# Fitting a nanobody to the bacterial toxin HicA

This site on the bacterial toxin HicA poses a mixed chemical problem. Across its strands, loops and a helix, charged side chains lie beside nonpolar patches and exposed backbone. A binder has to cover the greasy surface without stranding polar groups away from water or a partner.

The target sequence: MTSFKPKEVVKILRKLGFTEKRQKGSHLIMYNPNSNITIPVPMHSKDLKKGLLKGIIKDAESTEKEFLKLK

The starting nanobody: DVQLVESGGGLVQPGGSLRLSCAYSGSITRKAIIDWYRQAPGKERELVAGILFYPKYDADSTNYADSVKGRFTISRDSAKNTVYLQMNSLKPEDTAVYYCNADVFRGGPIDEYWGQGTQVTVSS

The two are predicted to dock like this:
């Protein structure tokens, strides 16, 4: 699985309709008002781990292919 | 509903070690963030370490405050519903009440929980 940096994930989530709701510790909480889904993005990691990225992609109702296109 | 119970605090000499436990009741089936905060008398509560996890993917992401990197390790034992903070090379400035905090994601809603705190005192 291709690696993604936290800022890249935030940018992709914005393109998918998520906005920054608040910061919680080292995590940026992203929210999509259309789907009513929240996603925490760890902002202090260099690259997101594969399992965590899978969870984020699934919660965003997206695919790895779409994340790569929006990168 | 989730309840958090901290344990493992105490009095130790500088250079010593302690392991704090944050036991959570209830099932976390979605993602969650469990953080350790600390607050010394007269000071602001500060983040010490955090762990974001997705139980379905057995995936954890950990983070640390700069003041504790290399000395403290946060970990999770899902079988015991417990998050640990291993504190090594303790210093007097680590003296504080340590609090466990959880954000449990329910889809859209996020429920926040706090433990009661456990005192850590580092003194010769």
């Amino acid at each position: 699985m291709t690696s993604f940096k936290p800022k890249e994930v935030v940018k992709i989530l914005r393109k998918l309709g998520f906005t920054e709701k608040r910061q919680k510790g080292s995590h940026l909480i992203m929210y999509n008002p259309n789907s009513n889904i929240t996603i925490p993005v760890p902002m202090h990691s260099k690259d997101l781990k594969k399992g965590l990225l899978k969870g984020i992609i699934k919660d965003a109702e997206s695919t790895e292919k779409e994340f790569l296109k929006l990168k | 509903d989730v309840q958090l119970v901290e344990s493992g605090g105490g009095l130790v000499q500088p250079g010593g070690s302690l392991r704090l436990s944050c036991a959570y009741s209830g099932s976390i089936t979605r993602k969650a963030i469990i953080d350790w905060y600390r607050q010394a008398p007269g000071k602001e509560r500060e983040l010490v370490a955090g762990i974001l996890f997705y139980p379905k993917y057995d995936a954890d992401s950990t983070n640390y405050a700069d003041s504790v990197k290399g000395r403290f390790t946060i970990s999770r034992d899902s079988a015991k519903n417990t998050v640990y903070l291993q504190m090594n090379s303790l210093k007097p400035e680590d003296t504080a009440v340590y609090y466990c905090n959880a954000d449990v994601f329910r889809g859209g809603p996020i429920d926040e929980y706090w433990g009661q705190g456990t005192q850590v005192t580092v003194s010769s």

All structures here are computed, and each change in binding is a model's judgment of the interface, not a measurement. Numbering is sequential along each chain and follows no antibody scheme. Residues belong to the nanobody unless marked as the target's, and CDR1 to CDR3 are its binding loops. The starting nanobody is the first working design.

## Round 1

Valine goes in place of Leu52, glycine in place of Asn101 and proline in place of Gly107. Leu52, in CDR2, nestles among target His27, Pro40, Pro42 and Leu52. In CDR3, Asn101 hydrogen-bonds to target Lys24, and Gly107 to target Thr38.

The combination is predicted to be severely damaging and is dropped. No reliable complex emerges. Valine's shorter reach or proline's missing backbone NH could matter, but neither is tested alone.

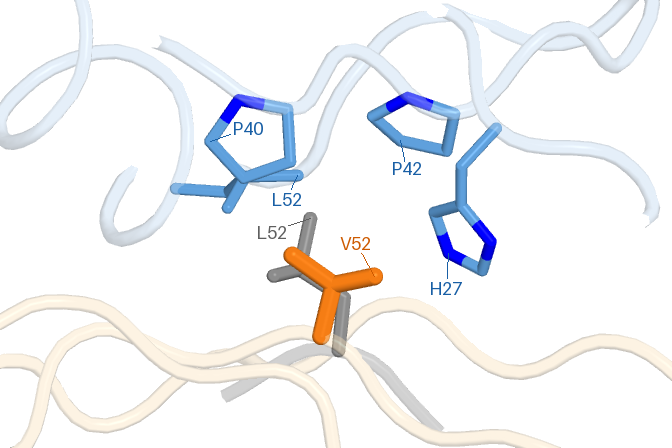
Valine (orange) in place of Leu52 (gray), with target His27, Pro40, Pro42 and Leu52 (blue). Dashes in these pictures mark polar contacts in a single prediction; the text follows the consensus of the predictions, so the two can differ.

## Round 2

CDR3 takes alanine in place of Asp103, serine in place of Gly107 and asparagine in place of Ile110. Asp103 forms salt bridges with target Arg22 and Lys24, while the other two contact target Thr38.

These swaps are predicted to be tolerated, with no gain, so the working design stays. The salt bridges and Thr38 contacts go, but Asn110 bonds to target Arg22 and Glu112 pairs with target Lys24, which may compensate.

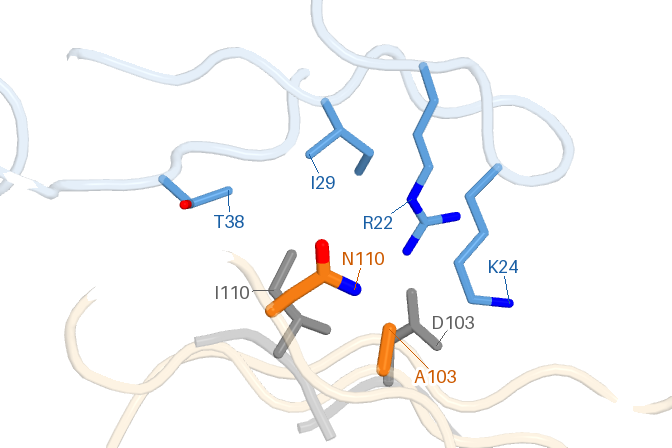
Asparagine in place of Ile110 and alanine in place of Asp103, near target Arg22, Lys24 and Thr38.

## Round 3

This round tries threonine in place of Leu52, against the target's two prolines, and valine in place of Ile110, which rests on target Thr38.

Predicted to be very damaging, the pair leaves no trustworthy pose and is discarded. Short, polar threonine may suit the proline rings poorly.

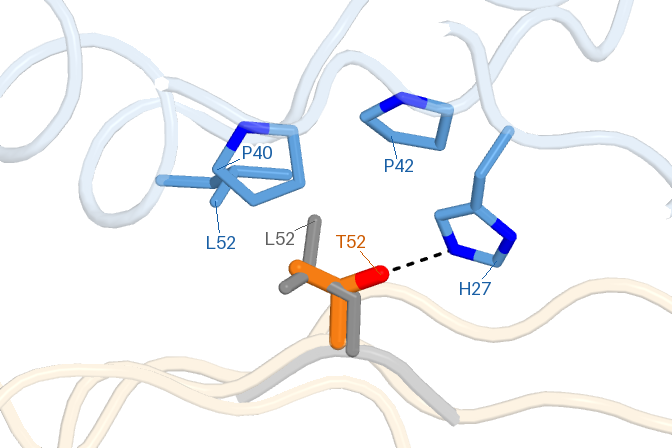
Threonine in place of Leu52, among target His27, Pro40, Pro42 and Leu52.

## Round 4

Alanine enters in place of Lys31 in CDR1, and glycine in place of Pro109, which has no lasting contact. Lys31 touches target Pro40, bonds to the backbone of target Thr38 and pairs with target Asp59.

The result is predicted to be advantageous and becomes the working design. Ala31 still touches target Pro40, Arg30 takes over the salt bridge, and Tyr54 adds packing on the helix, though some contacts elsewhere lapse. Removing the long lysine may let these residues settle closer, and glycine's flexibility may also help.

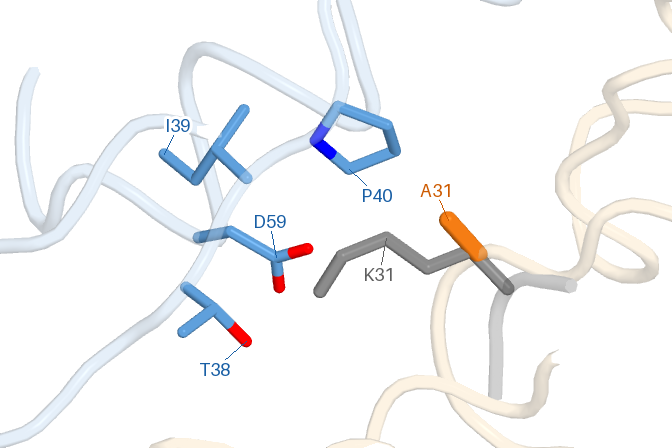
Alanine in place of Lys31, beside target Thr38, Pro40 and Asp59.

## Round 5

Two polar partners of target Lys24 change: isoleucine in place of Asp35 in CDR1, and leucine in place of Asn101.

The pair is predicted to be tolerated but is not kept. Both polar links disappear while Glu112 picks up the lysine, suggesting that this flexible side chain can switch partners.

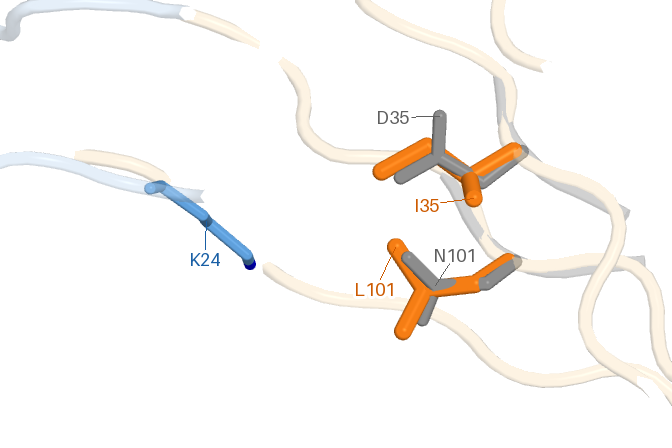
Leucine in place of Asn101 and isoleucine in place of Asp35, with target Lys24.

## Round 6

Next come asparagine in place of Asp103, which pairs with target Lys24, and proline in place of Gly109, which grazes target Thr38.

Predicted binding holds level, and the working design stands. Asn103 still lies against the lysine, and a new hydrogen bond from framework Tyr37 may offset the lost salt bridge.

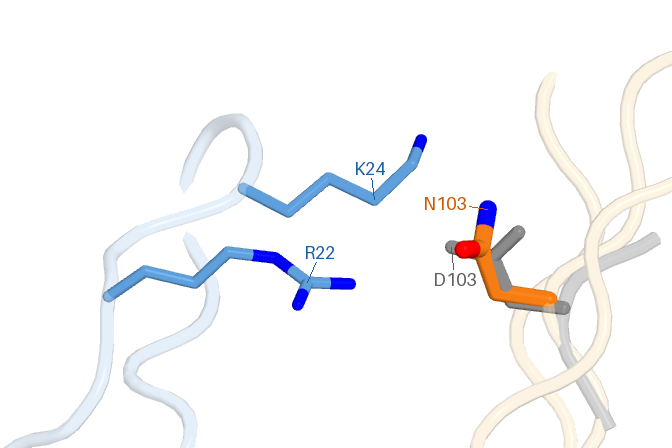
Asparagine in place of Asp103, near target Arg22 and Lys24.

## Round 7

Tryptophan in place of Tyr54 accompanies asparagine in place of Asp103, the partner of target Lys24. Tyr54, in CDR2, lies along target Leu52, Gly55, Ile56 and Asp59, hydrogen-bonding to the last.

This pair is predicted to be advantageous, and both swaps carry forward. Trp54 keeps those helix contacts, reaches target Pro40 and bonds to the backbone of target Gly55. Its larger ring, spanning helix and strand, is the likelier contributor, since round 6 includes Asn103 without benefit.

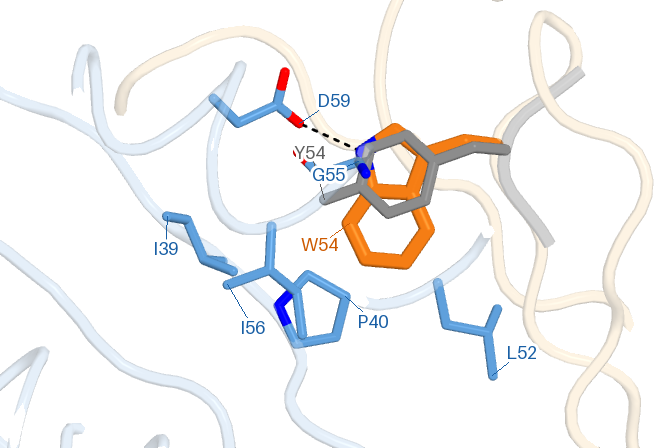
Tryptophan in place of Tyr54, with target Pro40, Leu52, Gly55, Ile56 and Asp59.

## Round 8

CDR2 receives isoleucine in place of Leu52 and tyrosine in place of Trp54. Both old residues touch target Pro40.

The variant is predicted to be damaging and is set aside. Ile52 retains leucine's partners, whereas Tyr54 falls short of target Pro40. Either the smaller ring or isoleucine's different branching could worsen the fit.

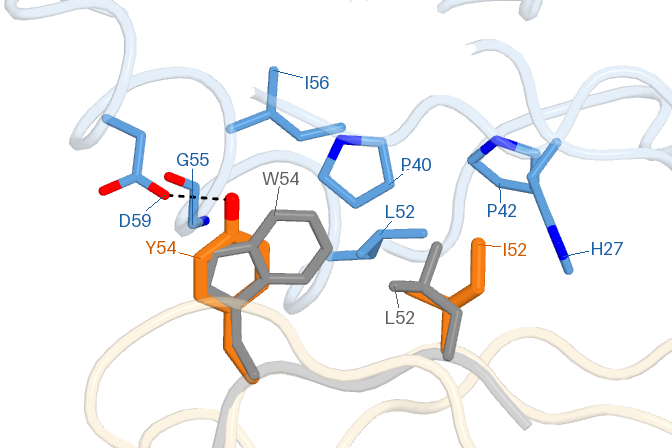
Tyrosine in place of Trp54 and isoleucine in place of Leu52, near target His27, Pro40 and Gly55.

## Round 9

The swaps are serine in place of Ile33, arginine in place of Leu52 and leucine in place of Phe105. Ile33 in CDR1 and Leu52 both touch target His27, while Phe105 in CDR3 covers target Ile29, Thr38 and Pro40.

Together they are predicted to be severely damaging, and none is retained. With no dependable pose, the cause is uncertain, though burying arginine's charge against prolines would probably be costly.

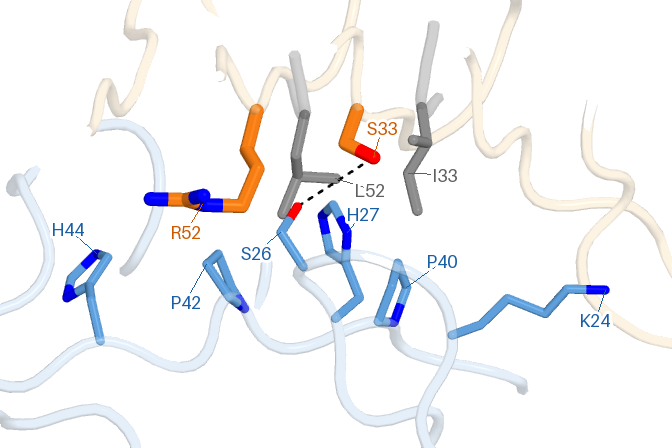
Arginine in place of Leu52 and serine in place of Ile33, near target His27, Pro40 and Pro42.

## Round 10

Tyrosine is tried in place of Trp54 on the helix, now with arginine in place of Gly109, at the edge of target Thr38.

This pairing is predicted to be tolerated, leaving the working design unchanged. Tyr54 loses target Pro40 and the backbone bond, and Arg109 makes little contact. New contacts from Leu52 and Ser61 may compensate, so tryptophan's advantage seems to depend on context.

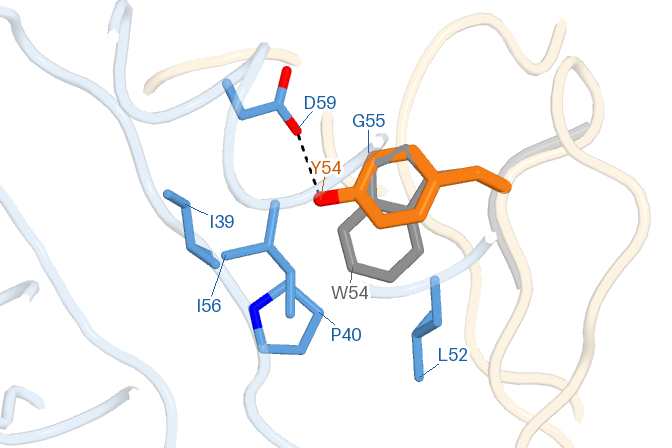
Tyrosine in place of Trp54, beside target Pro40, Gly55 and Asp59.

## Round 11

Tryptophan goes in place of Ile33, leucine in place of Ala59 and alanine in place of Phe105. Ile33 touches target His27, Ala59 in CDR2 meets target Lys49, Gly51 and Leu52, and Phe105 covers the strands.

The set is predicted to be highly damaging and is rejected. Trp33 gains contacts, but Leu59 and Ala105 hardly reach the target, and Arg30 and Asp35 lose their salt bridges. Redistributing bulk may shift how the nanobody sits.

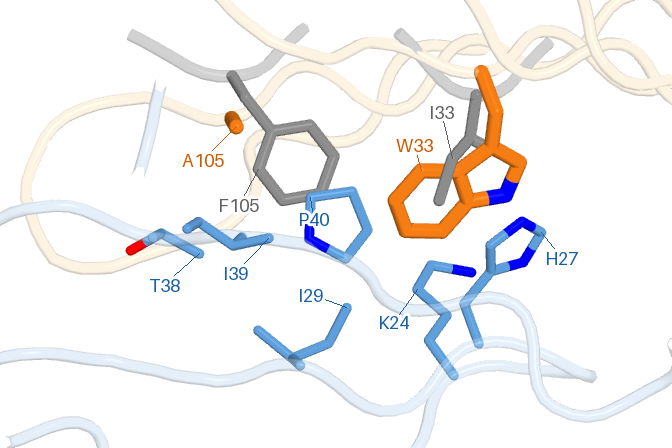
Tryptophan in place of Ile33 and alanine in place of Phe105, with target His27, Ile29, Thr38 and Pro40.

## Round 12

Asparagine in place of Leu52 and leucine in place of Phe105 alter two residues that rest on target Pro40.

The change is predicted to be severely damaging and goes no further. No credible pose remains to inspect, but a polar amide and a lost aromatic ring plausibly weaken the nonpolar packing.

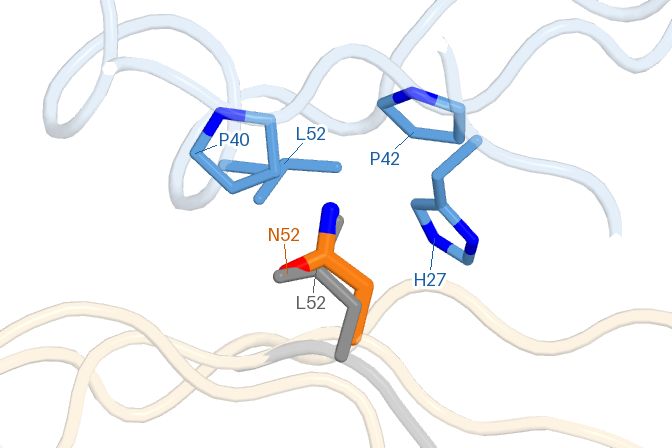
Asparagine in place of Leu52, among target His27, Pro40, Pro42 and Leu52.

## Round 13

This round puts glycine in place of Asp58, aspartate in place of Ala59 and aspartate in place of Glu112. Only Ala59 has steady contacts, near the start of the target's helix.

The trio is predicted to be advantageous and joins the working design. The nanobody's Asp59 touches target Lys49 and hydrogen-bonds to the backbone of target Gly51. Free NH groups at a helix's start suit a carboxylate, which may explain the gain, although the other swaps could act indirectly.

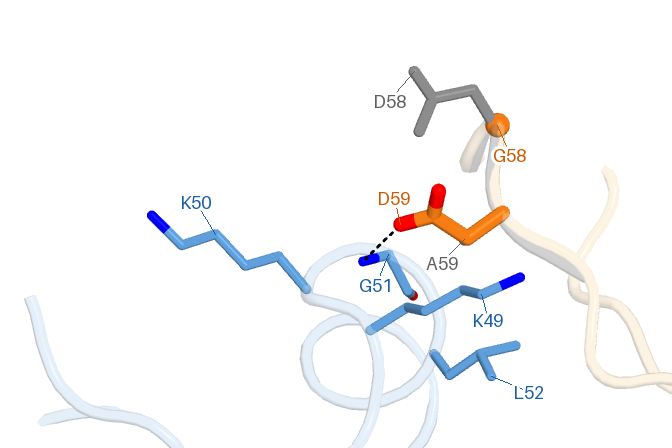
Aspartate in place of Ala59 and glycine in place of Asp58, by target Lys49, Lys50, Gly51 and Leu52.

## Round 14

Serine stands in place of Asn101 and asparagine in place of Gly109. The old residues only brush target Lys24 and Thr38, respectively.

Predicted to be tolerated, the pair brings no benefit and is not adopted. Neither new residue engages the target much, probably explaining the indifference.

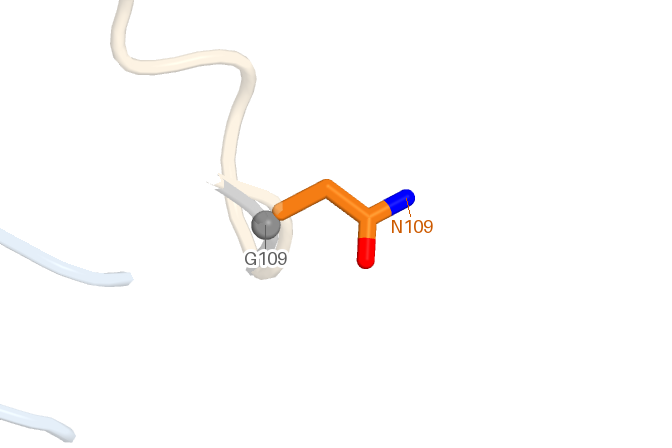
Asparagine in place of Gly109, with no target residue close enough to draw.

## Round 15

Three starting residues return: tyrosine in place of Trp54, alanine in place of the nanobody's Asp59 and proline in place of Gly109. The first two outgoing residues bond to the helix backbone, while Gly109 skims target Thr38.

The reversal is predicted to be damaging, so the working design holds. Both backbone bonds vanish, along with the ring's contact with target Pro40, and these losses probably add up.

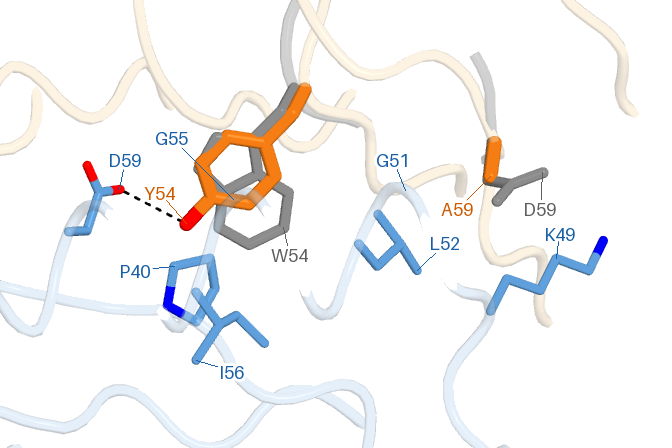
Tyrosine in place of Trp54 and alanine in place of Asp59, near target Pro40, Gly51 and Gly55.

## Round 16

Methionine in place of Phe53 comes with tyrosine in place of Gly107. Phe53, in CDR2, grazes target Leu52, and Gly107 pairs backbone to backbone with target Thr38.

These swaps are predicted to be damaging and are dropped. Met53 has no stable contact, and Tyr107 merely brushes target Ser35 and Asn36. Serine loses the same bonds harmlessly in round 2, so tyrosine's bulk or the missing phenylalanine may contribute.

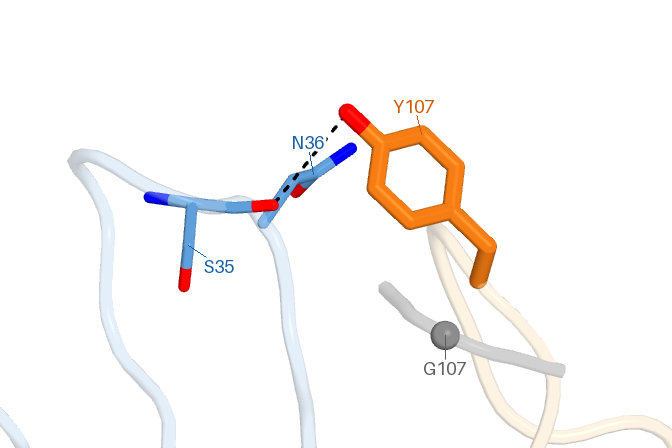
Tyrosine in place of Gly107, with target Ser35 and Asn36.

## Round 17

Leucine enters in place of Ala31, which touches target Pro40, and proline in place of Gly108, whose backbone bonds to that of target Asn36.

The outcome is predicted to be very damaging, and neither swap stays. Leu31 keeps its contact, while Pro108 touches target Asn36 without the bond. Proline's rigidity and missing NH are plausible causes, as is crowding by leucine.

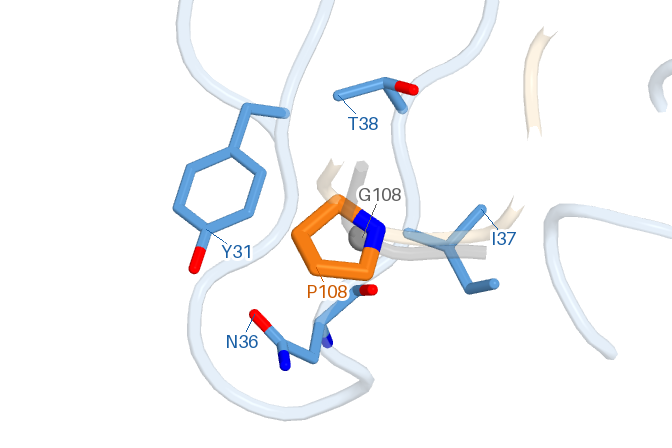
Proline in place of Gly108, beside target Tyr31, Asn36, Ile37 and Thr38.

## Round 18

Glutamate goes in place of Asp35, asparagine in place of Tyr57 and alanine in place of Gly108. Asp35 pairs with target Lys24, Tyr57 in CDR2 covers target Gly51, Lys54 and Gly55, and Gly108 bonds to target Asn36.

The set is predicted to be tolerated but is not carried forward. The salt bridge and backbone bond survive, and Asn57 bonds to the backbone of target Gly51, perhaps making up for lost packing.

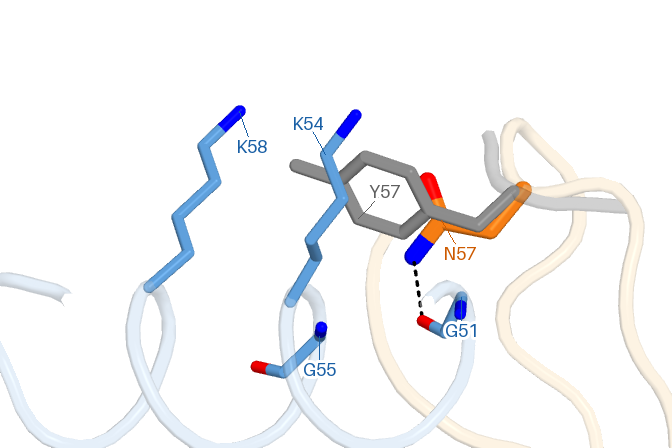
Asparagine in place of Tyr57, near target Gly51, Lys54, Gly55 and Lys58.

## What HicA asks of a binder

The best design comes from round 13 and includes the swaps of rounds 4 and 7. It is predicted to bind far better than the start.

Its sequence: DVQLVESGGGLVQPGGSLRLSCAYSGSITRAAIIDWYRQAPGKERELVAGILFWPKYGDDSTNYADSVKGRFTISRDSAKNTVYLQMNSLKPEDTAVYYCNANVFRGGGIDDYWGQGTQVTVSS

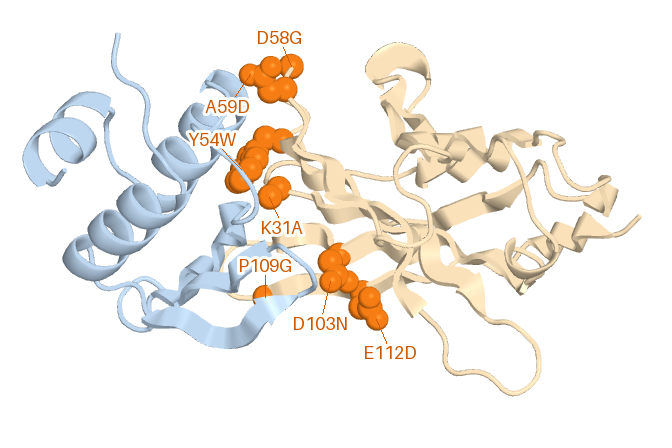
The final complex, with HicA pale blue, the nanobody pale orange and side chains that differ from the start as orange spheres.

The predictions favor a nonpolar cluster around target His27, Pro40 and Pro42, made of a small Ala31, aliphatic Ile33 and Leu52, and aromatic Phe105. Along the helix, they favor a large aromatic at nanobody position 54 and aspartate at 59, with Arg30 pairing with the target's own Asp59. Small residues at 107 and 108 suit the target's strand edge. Target Lys24 accepts varied polar partners, and positions 103 and 109 appear permissive.

The predictions argue against replacing the nanobody's Leu52, especially with shorter or polar residues, shrinking Phe105, and putting bulk or proline at 107 or proline at 108. Each warning rests on combined swaps, so the share of any single one remains an inference.